# Minibinder design against a Rothia peptidase inhibitor

The target is a family I36 peptidase inhibitor from Rothia, possibly a single domain of it.

Target sequence: MLASTLALGAIVPLTITPASAVPHCPAGATCLYDDIWFGGRHQTYYNHEVSWIGDYMNDRTSSYVLGATTDREHPYHLFYQHINYGGASFYDRKGKAHSDLRGVYFPGGGNWSDEISSHQHATR

Starting minibinder: MTDQEAFEKIYSEINKSVKIVAQGLFTKDGNTYTVSYLYEDQEDGDFDEFEVTLYPDRTLTFKNLPKNVDVKNLKV

Co-folded model of the target and the binder:
Amino acid sequence: MLASTLALGAIVPLTITPASAVPHCPAGATCLYDDIWFGGRHQTYYNHEVSWIGDYMNDRTSSYVLGATTDREHPYHLFYQHINYGGASFYDRKGKAHSDLRGVYFPGGGNWSDEISSHQHATR
Amino acid sequence: MTDQEAFEKIYSEINKSVKIVAQGLFTKDGNTYTVSYLYEDQEDGDFDEFEVTLYPDRTLTFKNLPKNVDVKNLKV
């Protein structure tokens, strides 16, 4: 039943758009991507507290996916500019994603693309 | 006015009334920004979003601000 026969003209033409797909990120995990729109190199962090994301992703993250959670005590995740949870920070709700960190700003200027160095679940 | 300039003015104005301890997302749809912050004295476990609309006369109008934040309109 593949396109080789009649380009599937017998099937009601569905709008087949490339899904603006958010990649799967395991529950409770943090998935960091080098390029915007979840492209390039990436790494999945299973620990809830990551005091350094490591050389592979350091200063490279341009998008992320946060795995969903049922932990009502930790519904948010915090990202930090420096290692060991230092510097400026921003948060998002678990289960969310952000395709382009250039749209997340610092209060004094600049944006969060390539700035994440550590991250942990929020205690608030 | 750029989106980054709008962010900085909104952040600064809110932070005069309450201390922001973490910023959430800052997104735009048309002329309206959706903003969320965590505040030092925030008690509930969920964050609230508020909206800021930029009008052609360069006025920022705020909607759904937390009850302990009193920012009306801001001419930019």
């Amino acid at each position: 039943m593949l396109a080789s026969t009649l380009a599937l003209g017998a099937i009601v033409p569905l709008t087949i758009t490339p899904a603006s797909a958010v990649p799967h990120c395991p529950a409770g995990a943090t998935c960091l991507y080098d390029d915007i729109w979840f492209g390039g190199r990436h790494q999945t962090y299973y620990n809830h507290e990551v005091s350094w994301i490591g050389d592979y992703m350091n200063d490279r993250t341009s998008s992320y996916v946060l795995g969903a959670t049922t932990d009502r005590e930790h519904p948010y995740h915090l990202f930090y500019q420096h290692i060991n949870y230092g510097g400026a920070s921003f948060y998002d709700r678990k289960g969310k994603a952000h395709s382009d960190l250039r749209g997340v700003y610092f209060p004094g200027g600049g944006n969060w693309s390539d700035e994440i160095s550590s991250h942990q679940h929020a205690t608030r | 006015m750029t989106d980054q300039e709008a962010f900085e003015k909104i952040y600064s104005e809110i932070n005069k009334s309450v201390k922001i301890v973490a910023q959430g997302l800052f997104t735009k749809d048309g002329n309206t920004y959706t903003v969320s912050y965590l505040y030092e004295d925030q008690e509930d476990g969920d964050f609230d979003e508020f909206e800021v609309t930029l009008y052609p006369d360069r006025t920022l109008t705020f909607k759904n601000l937390p009850k302990n934040v009193d920012v009306k309109n801001l001419k930019v």

All structures and binding effects here are computed rather than measured, and may be mistaken.

## Q4E+Q23E

With Q4E+Q23E, predicted affinity is sharply down. In the parent sequence, helix residue Gln4 rests on target Tyr105 and hydrogen-bonds to the Gly110 backbone. Gln23, on the binder's first strand, contacts target Phe90 and bonds to the backbones of Tyr91 and Tyr105. Glutamate cannot donate hydrogen bonds as glutamine does, which may matter, but the mutant has no reliable pose and either change could be responsible.

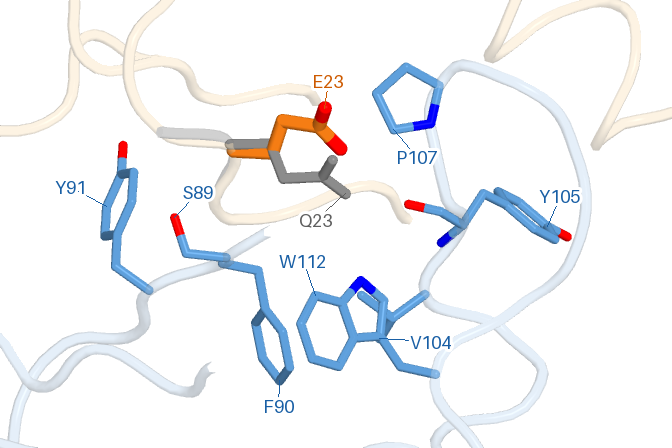
Q23E overlaid on the parent pose near target Phe90, Tyr91 and Tyr105, with the old side chain gray, the new one orange and target residues blue. Dashes in these pictures mark polar contacts in a single prediction; a bond that most other predictions lack is treated as absent in the text.

## Q23E+F26H

Versus the parent sequence, Q23E+F26H is predicted to bind worse. Binder loop residue Phe26 lies against target Tyr105, and histidine offers a smaller, more polar ring. The binding geometry is again uncertain. Glu23 is common to both mutants, which makes it a suspect without isolating it.

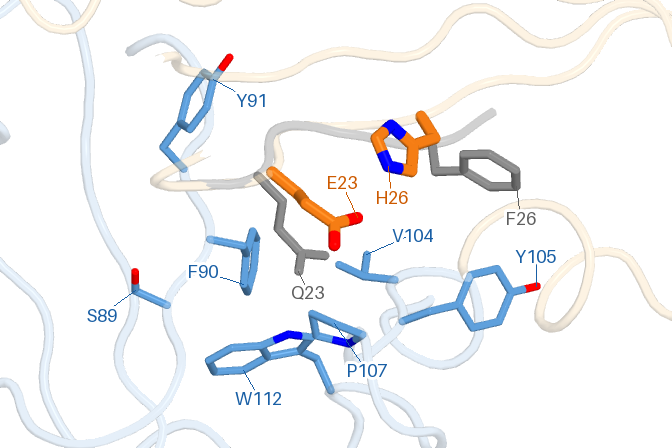
Q23E+F26H overlaid on the parent pose beside target Phe90, Tyr91, Tyr105 and Pro107.

## Q4W+S36L

Engineered into the parent sequence, Q4W+S36L loosens modelled binding. Tryptophan puts a bulky ring where binder Gln4 meets target Tyr105 and Gly110. Leucine replaces the small hydroxyl of third-strand Ser36, which only grazes target Tyr91. Crowding at either site is plausible, but no dependable pose emerges to show it.

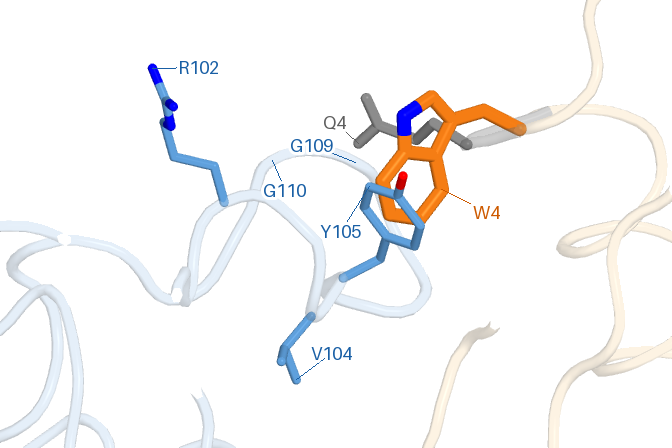
Q4W overlaid on the parent pose near target Tyr105, Gly109 and Gly110.

## F7L

If you make F7L, predicted binding goes down. The binder's Phe7 reaches from the helix to target Tyr105, Phe106 and Pro107. Leucine stays hydrophobic but lacks a flat face to lay against these rings. The mutant's placement is uncertain, though this single change suggests that hydrophobicity alone is insufficient here.

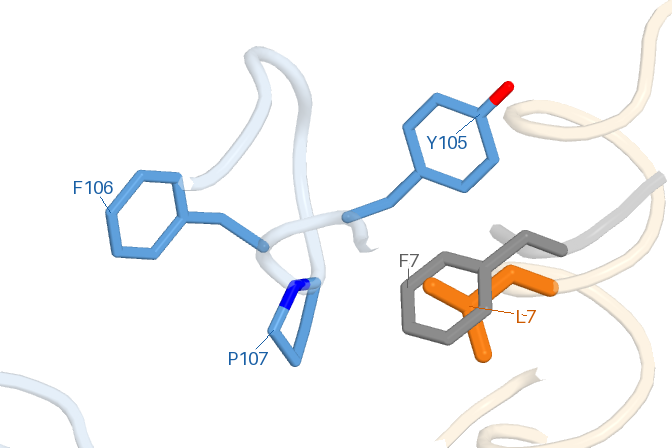
F7L beside target Tyr105, Phe106 and Pro107.

## Y37H

Introduced into this binder, Y37H is a predicted improvement and becomes the parent sequence. Either ring at this third-strand position only brushes target Tyr91, so the effect is probably indirect. The pose shifts: binder Phe26 gains a backbone hydrogen bond with target Tyr105, and both Phe26 and Gln4 now meet Pro107. Binder Gln4 and Phe7 leave Tyr105, and Phe7 also leaves target Phe106.

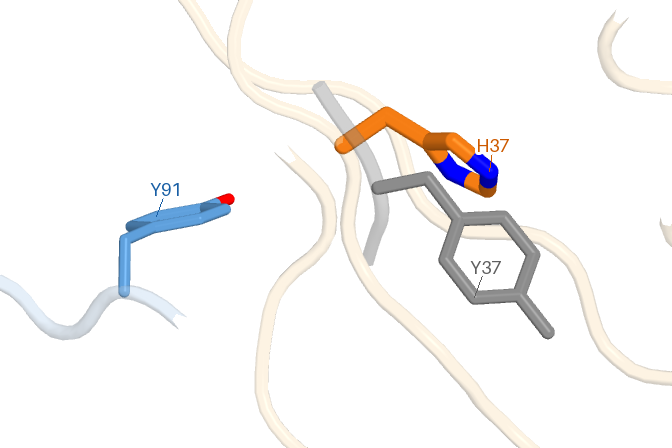
Y37H near target Tyr91.

## L38N+G45N

The computed effect of L38N+G45N on binding is a large decrease. Binder Leu38, on the third strand, nestles against target Tyr76 and Tyr91, where a polar asparagine is likely a poor substitute. Fourth-strand Gly45 bonds through its backbone to target Arg124, and a side chain could restrict that geometry. With no trustworthy pose, the effects cannot be separated.

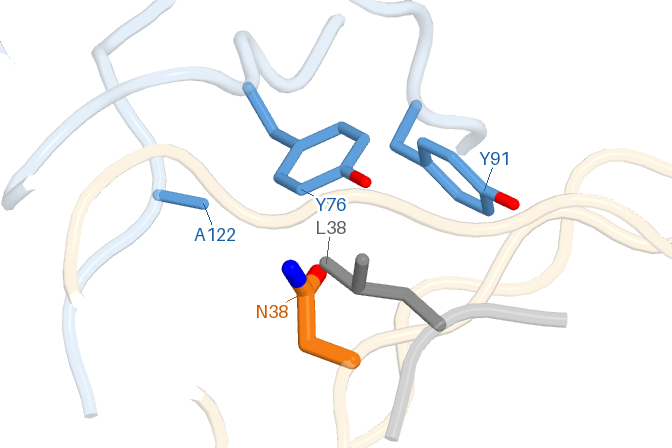
L38N overlaid on the parent pose near target Tyr76, Tyr91 and Ala122.

## Q23K

For Q23K, predicted affinity is far down, and the complex is poorly defined. In the current pose, binder Gln23 pairs backbone to backbone with target Tyr91. Lysine could in principle keep that bond, so the contacts do not explain the loss. Together with the glutamate mutants, it suggests that this strand pairing tolerates neither charge.

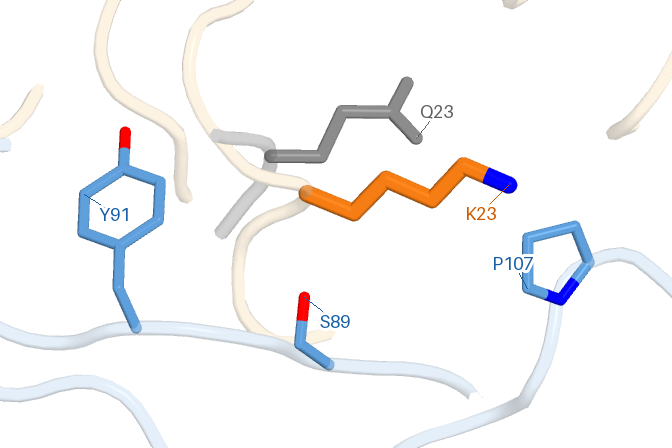
Q23K beside target Ser89, Tyr91 and Pro107.

## V21A+S36M

Versus the parent sequence, V21A+S36M is expected to bind far worse, with no clear pose. Binder Ser36 now hydrogen-bonds to target Tyr91, and methionine replaces its hydroxyl with a long, nonpolar chain. Binder Val21 has no stable target contact, but alanine favors strands less and may weaken the first strand. Either change could contribute.

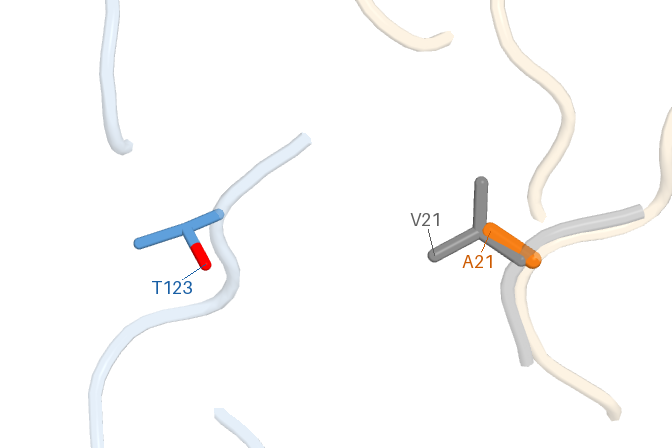
V21A overlaid on the parent pose, with target Thr123.

## Y33F+D46T

Engineered into the parent sequence, Y33F+D46T tightens predicted binding, and both changes are carried forward. Binder position 33, on the third strand, makes no lasting target contact with either ring. Fourth-strand Asp46 forms a salt bridge with target Arg124 but also sits near the like-charged Glu73. Neutral, strand-friendly threonine only skims Arg124, so relieving repulsion may outweigh losing the bridge, although neither change is isolated.

Elsewhere, binder Asp3 and Gln4 return to target Tyr105, Phe26 loses its backbone bond there, and Gln4 and Phe26 leave target Pro107.

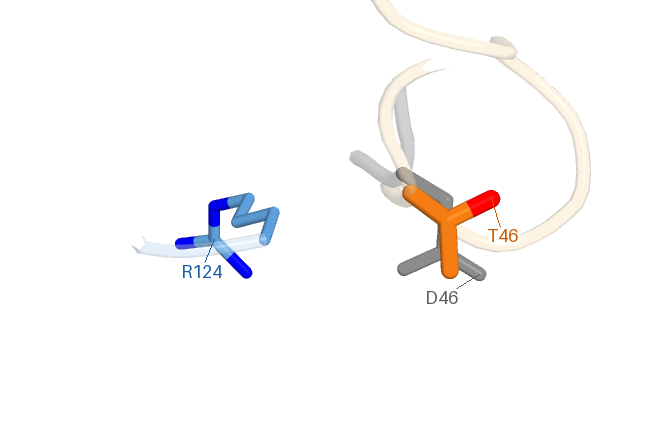
D46T near target Arg124, with the old binder overlaid on the new pose.

## L38N+D48E

If you make L38N+D48E, modelled binding goes down steeply and the pose becomes unreliable. Binder Asp48, on the fourth strand, is only marginally in contact with target Tyr76, and glutamate keeps its charge. Removing Leu38 from target Tyr76 and Tyr91 seems the likelier cause, since Asn38 now features in two large losses with different partners.

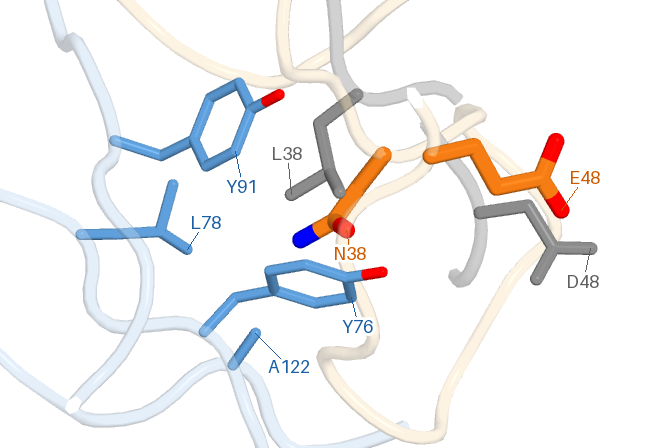
L38N+D48E overlaid on the parent pose beside target Tyr76, Leu78 and Tyr91.

## A22G

Introduced into this binder, A22G is predicted to be roughly neutral and is not kept. First-strand Ala22 sits against target Ser89, Phe90 and Tyr91, which glycine touches only lightly. Binder Glu49 gains a hydrogen bond to target Tyr76, while binder Phe7, Leu25 and Phe47 lose contacts with target Phe106, Asp92 and Arg124, respectively. The methyl group appears dispensable.

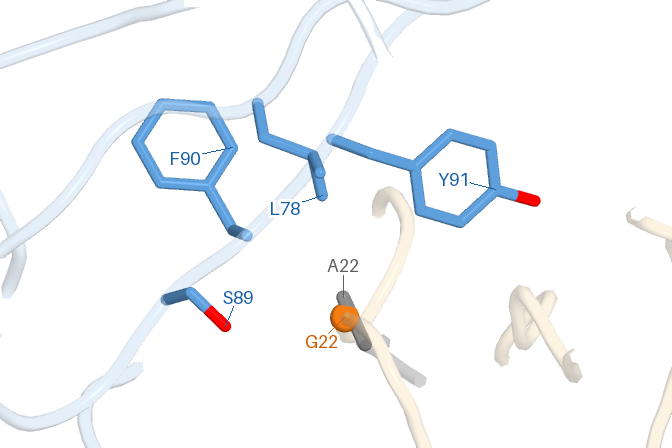
A22G beside target Leu78, Ser89, Phe90 and Tyr91.

## Q23K with Phe33 and Thr46 in the binder

On this parent sequence, the computed effect of Q23K is again a large decrease in binding. Binder Gln23 still pairs with the backbone of target Tyr91, and the lysine mutant again has no settled placement. The intolerance thus holds in both backgrounds.

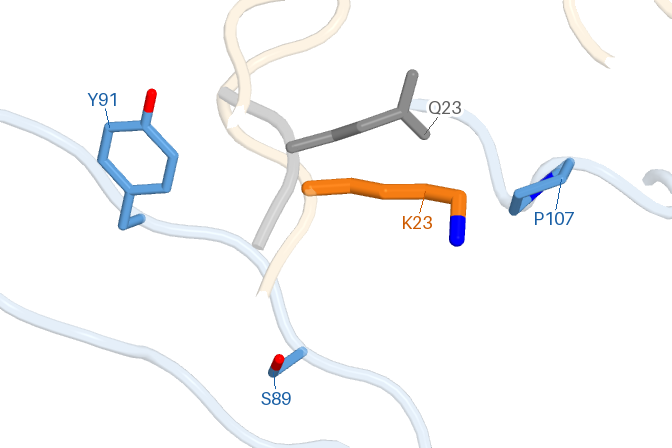
Q23K with target Ser89, Tyr91 and Pro107.

## H37F+E49D

With H37F+E49D, predicted affinity is up, and this mutant becomes the parent sequence. Binder Phe37, like histidine, only grazes target Tyr91. On the fourth strand, Asp49 keeps glutamate's salt bridge to target Arg93 and its hydrogen bond and packing with Tyr91, but no longer packs against Tyr76 or Arg93. The shorter acid may hold these bonds with less flexibility, though the gain could come from either change.

Binder Phe26 recovers its backbone bond to target Tyr105 and its contact with Pro107. Binder Asp3 and Gln4 leave Tyr105, and Gln4 meets target Gly108.

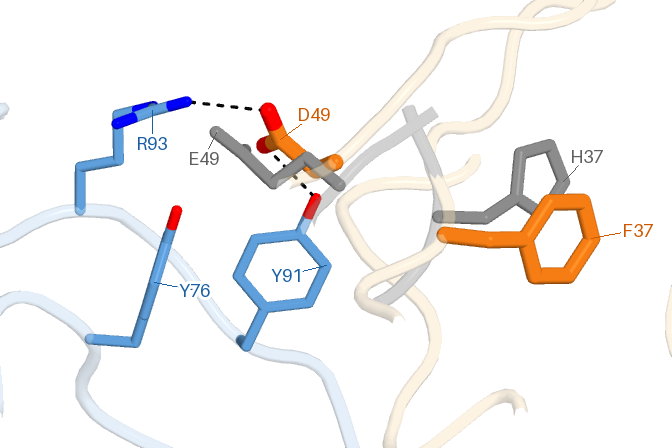
H37F+E49D near target Tyr76, Tyr91 and Arg93.

## L38Y

Versus the parent sequence, L38Y is predicted to bind far worse. Tyrosine retains leucine's contacts with target Tyr76 and Tyr91, reaches Leu78 and Ala122, and hydrogen-bonds to the Thr123 backbone. Across the interface, however, binder Phe26 loses its bond to target Tyr105 and its contact with Pro107, and Gln4 leaves target Gly108. The larger ring may unseat the binder despite its local gains. Alongside the asparagine mutants, this suggests that both size and hydrophobicity matter.

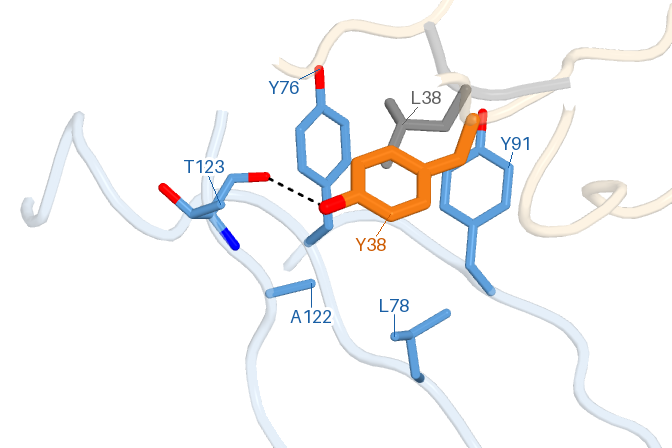
L38Y among target Tyr76, Leu78, Tyr91, Ala122 and Thr123.

## D49G

Engineered into the parent sequence, D49G greatly loosens predicted binding. Glycine gives up the salt bridge to target Arg93 and the hydrogen bond and packing with Tyr91, and binder Leu25 slips off target Asp92. The acid appears to be an anchor, although glycine may also destabilize the strand.

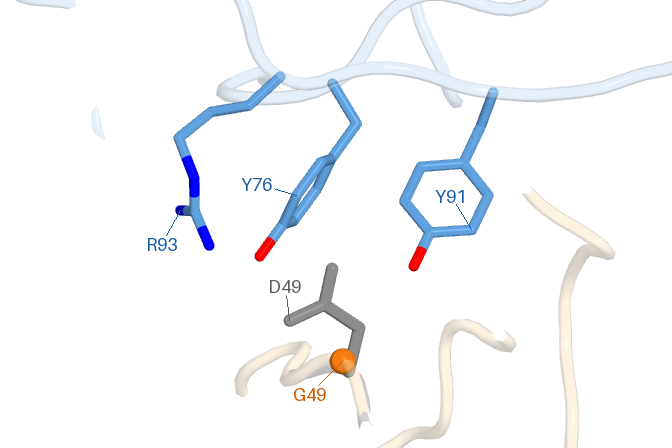
D49G beside target Tyr76, Tyr91 and Arg93.

## F47K

If you make F47K, expected binding stays about level, and the change is not adopted. Fourth-strand Phe47 rests on target Tyr76 and Arg124, whereas lysine hydrogen-bonds to the backbone of target Thr123. The polar contact may compensate for the lost packing, so a ring seems optional here.

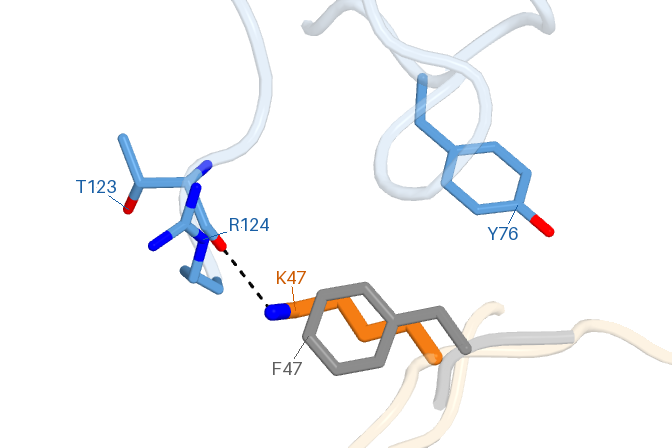
F47K near target Tyr76, Thr123 and Arg124.

## Q4Y+L25E

Introduced into this binder, Q4Y+L25E is a major predicted setback. Binder loop residue Leu25 fits against target Phe90, Asp92, His98 and Val104, while glutamate only brushes Phe90 and His98. An acid likely suits this partly hydrophobic patch poorly, especially near Asp92. Binder Tyr4 lies on target Gly108 and Gly109, without glutamine's backbone bond and packing at Pro107. Binder Phe26 also loses its Tyr105 bond and Pro107 contact. New first-strand contacts with target Ser89 and Phe90 do not compensate, and neither change can be singled out.

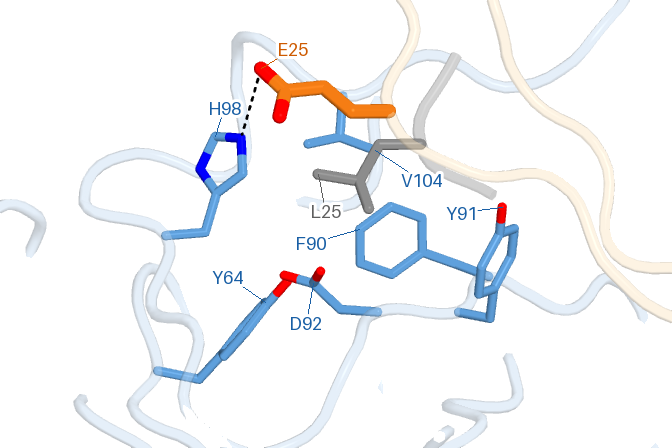
L25E beside target Phe90, Asp92, His98 and Val104.

## The resulting design

The best design carries Y33F+Y37F+D46T+E49D. It is predicted to bind far better than the start, with a confidently modelled interface.

Final sequence: MTDQEAFEKIYSEINKSVKIVAQGLFTKDGNTFTVSFLYEDQEDGTFDDFEVTLYPDRTLTFKNLPKNVDVKNLKV

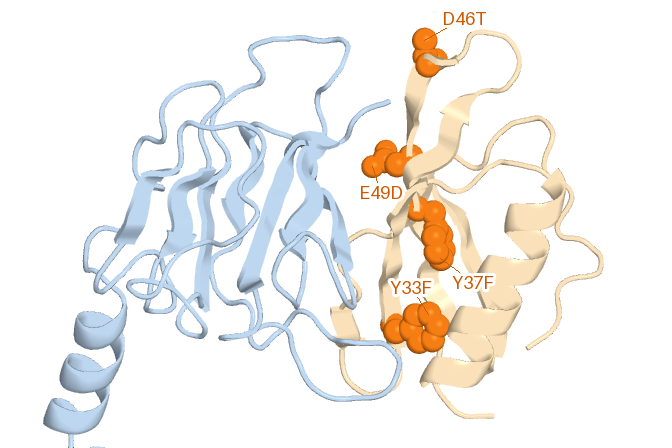
The final complex, with the target pale blue, the binder pale orange and the side chains that differ from the start as orange spheres.

## What this target wants

The predictions favor a binder that surrounds target Tyr91: neutral Gln23 pairing with its backbone, small Ser36 bonding to it, Leu38 covering it and Tyr76, and an acid at position 49 linking it to Arg93. Toward the target's Val104 to Gly108 loop, they favor hydrophobic Leu25, aromatic Phe7 and Phe26, and Gln4. Support for binder positions 4, 25, 26 and 36 comes only from paired changes.

The best-ranked design also has neutral Thr46 and phenylalanines at the peripheral binder positions 33 and 37, none tested alone. Positions 22 and 47 tolerate glycine and lysine, respectively. The predictions argue against charge at 23, leucine at 7, a polar or oversized residue at 38, and glycine at 49, and more tentatively against bulk at 4 or 36 and an acid at 25. Extra local contacts are no guarantee of a predicted gain, so each change is best judged across the whole interface.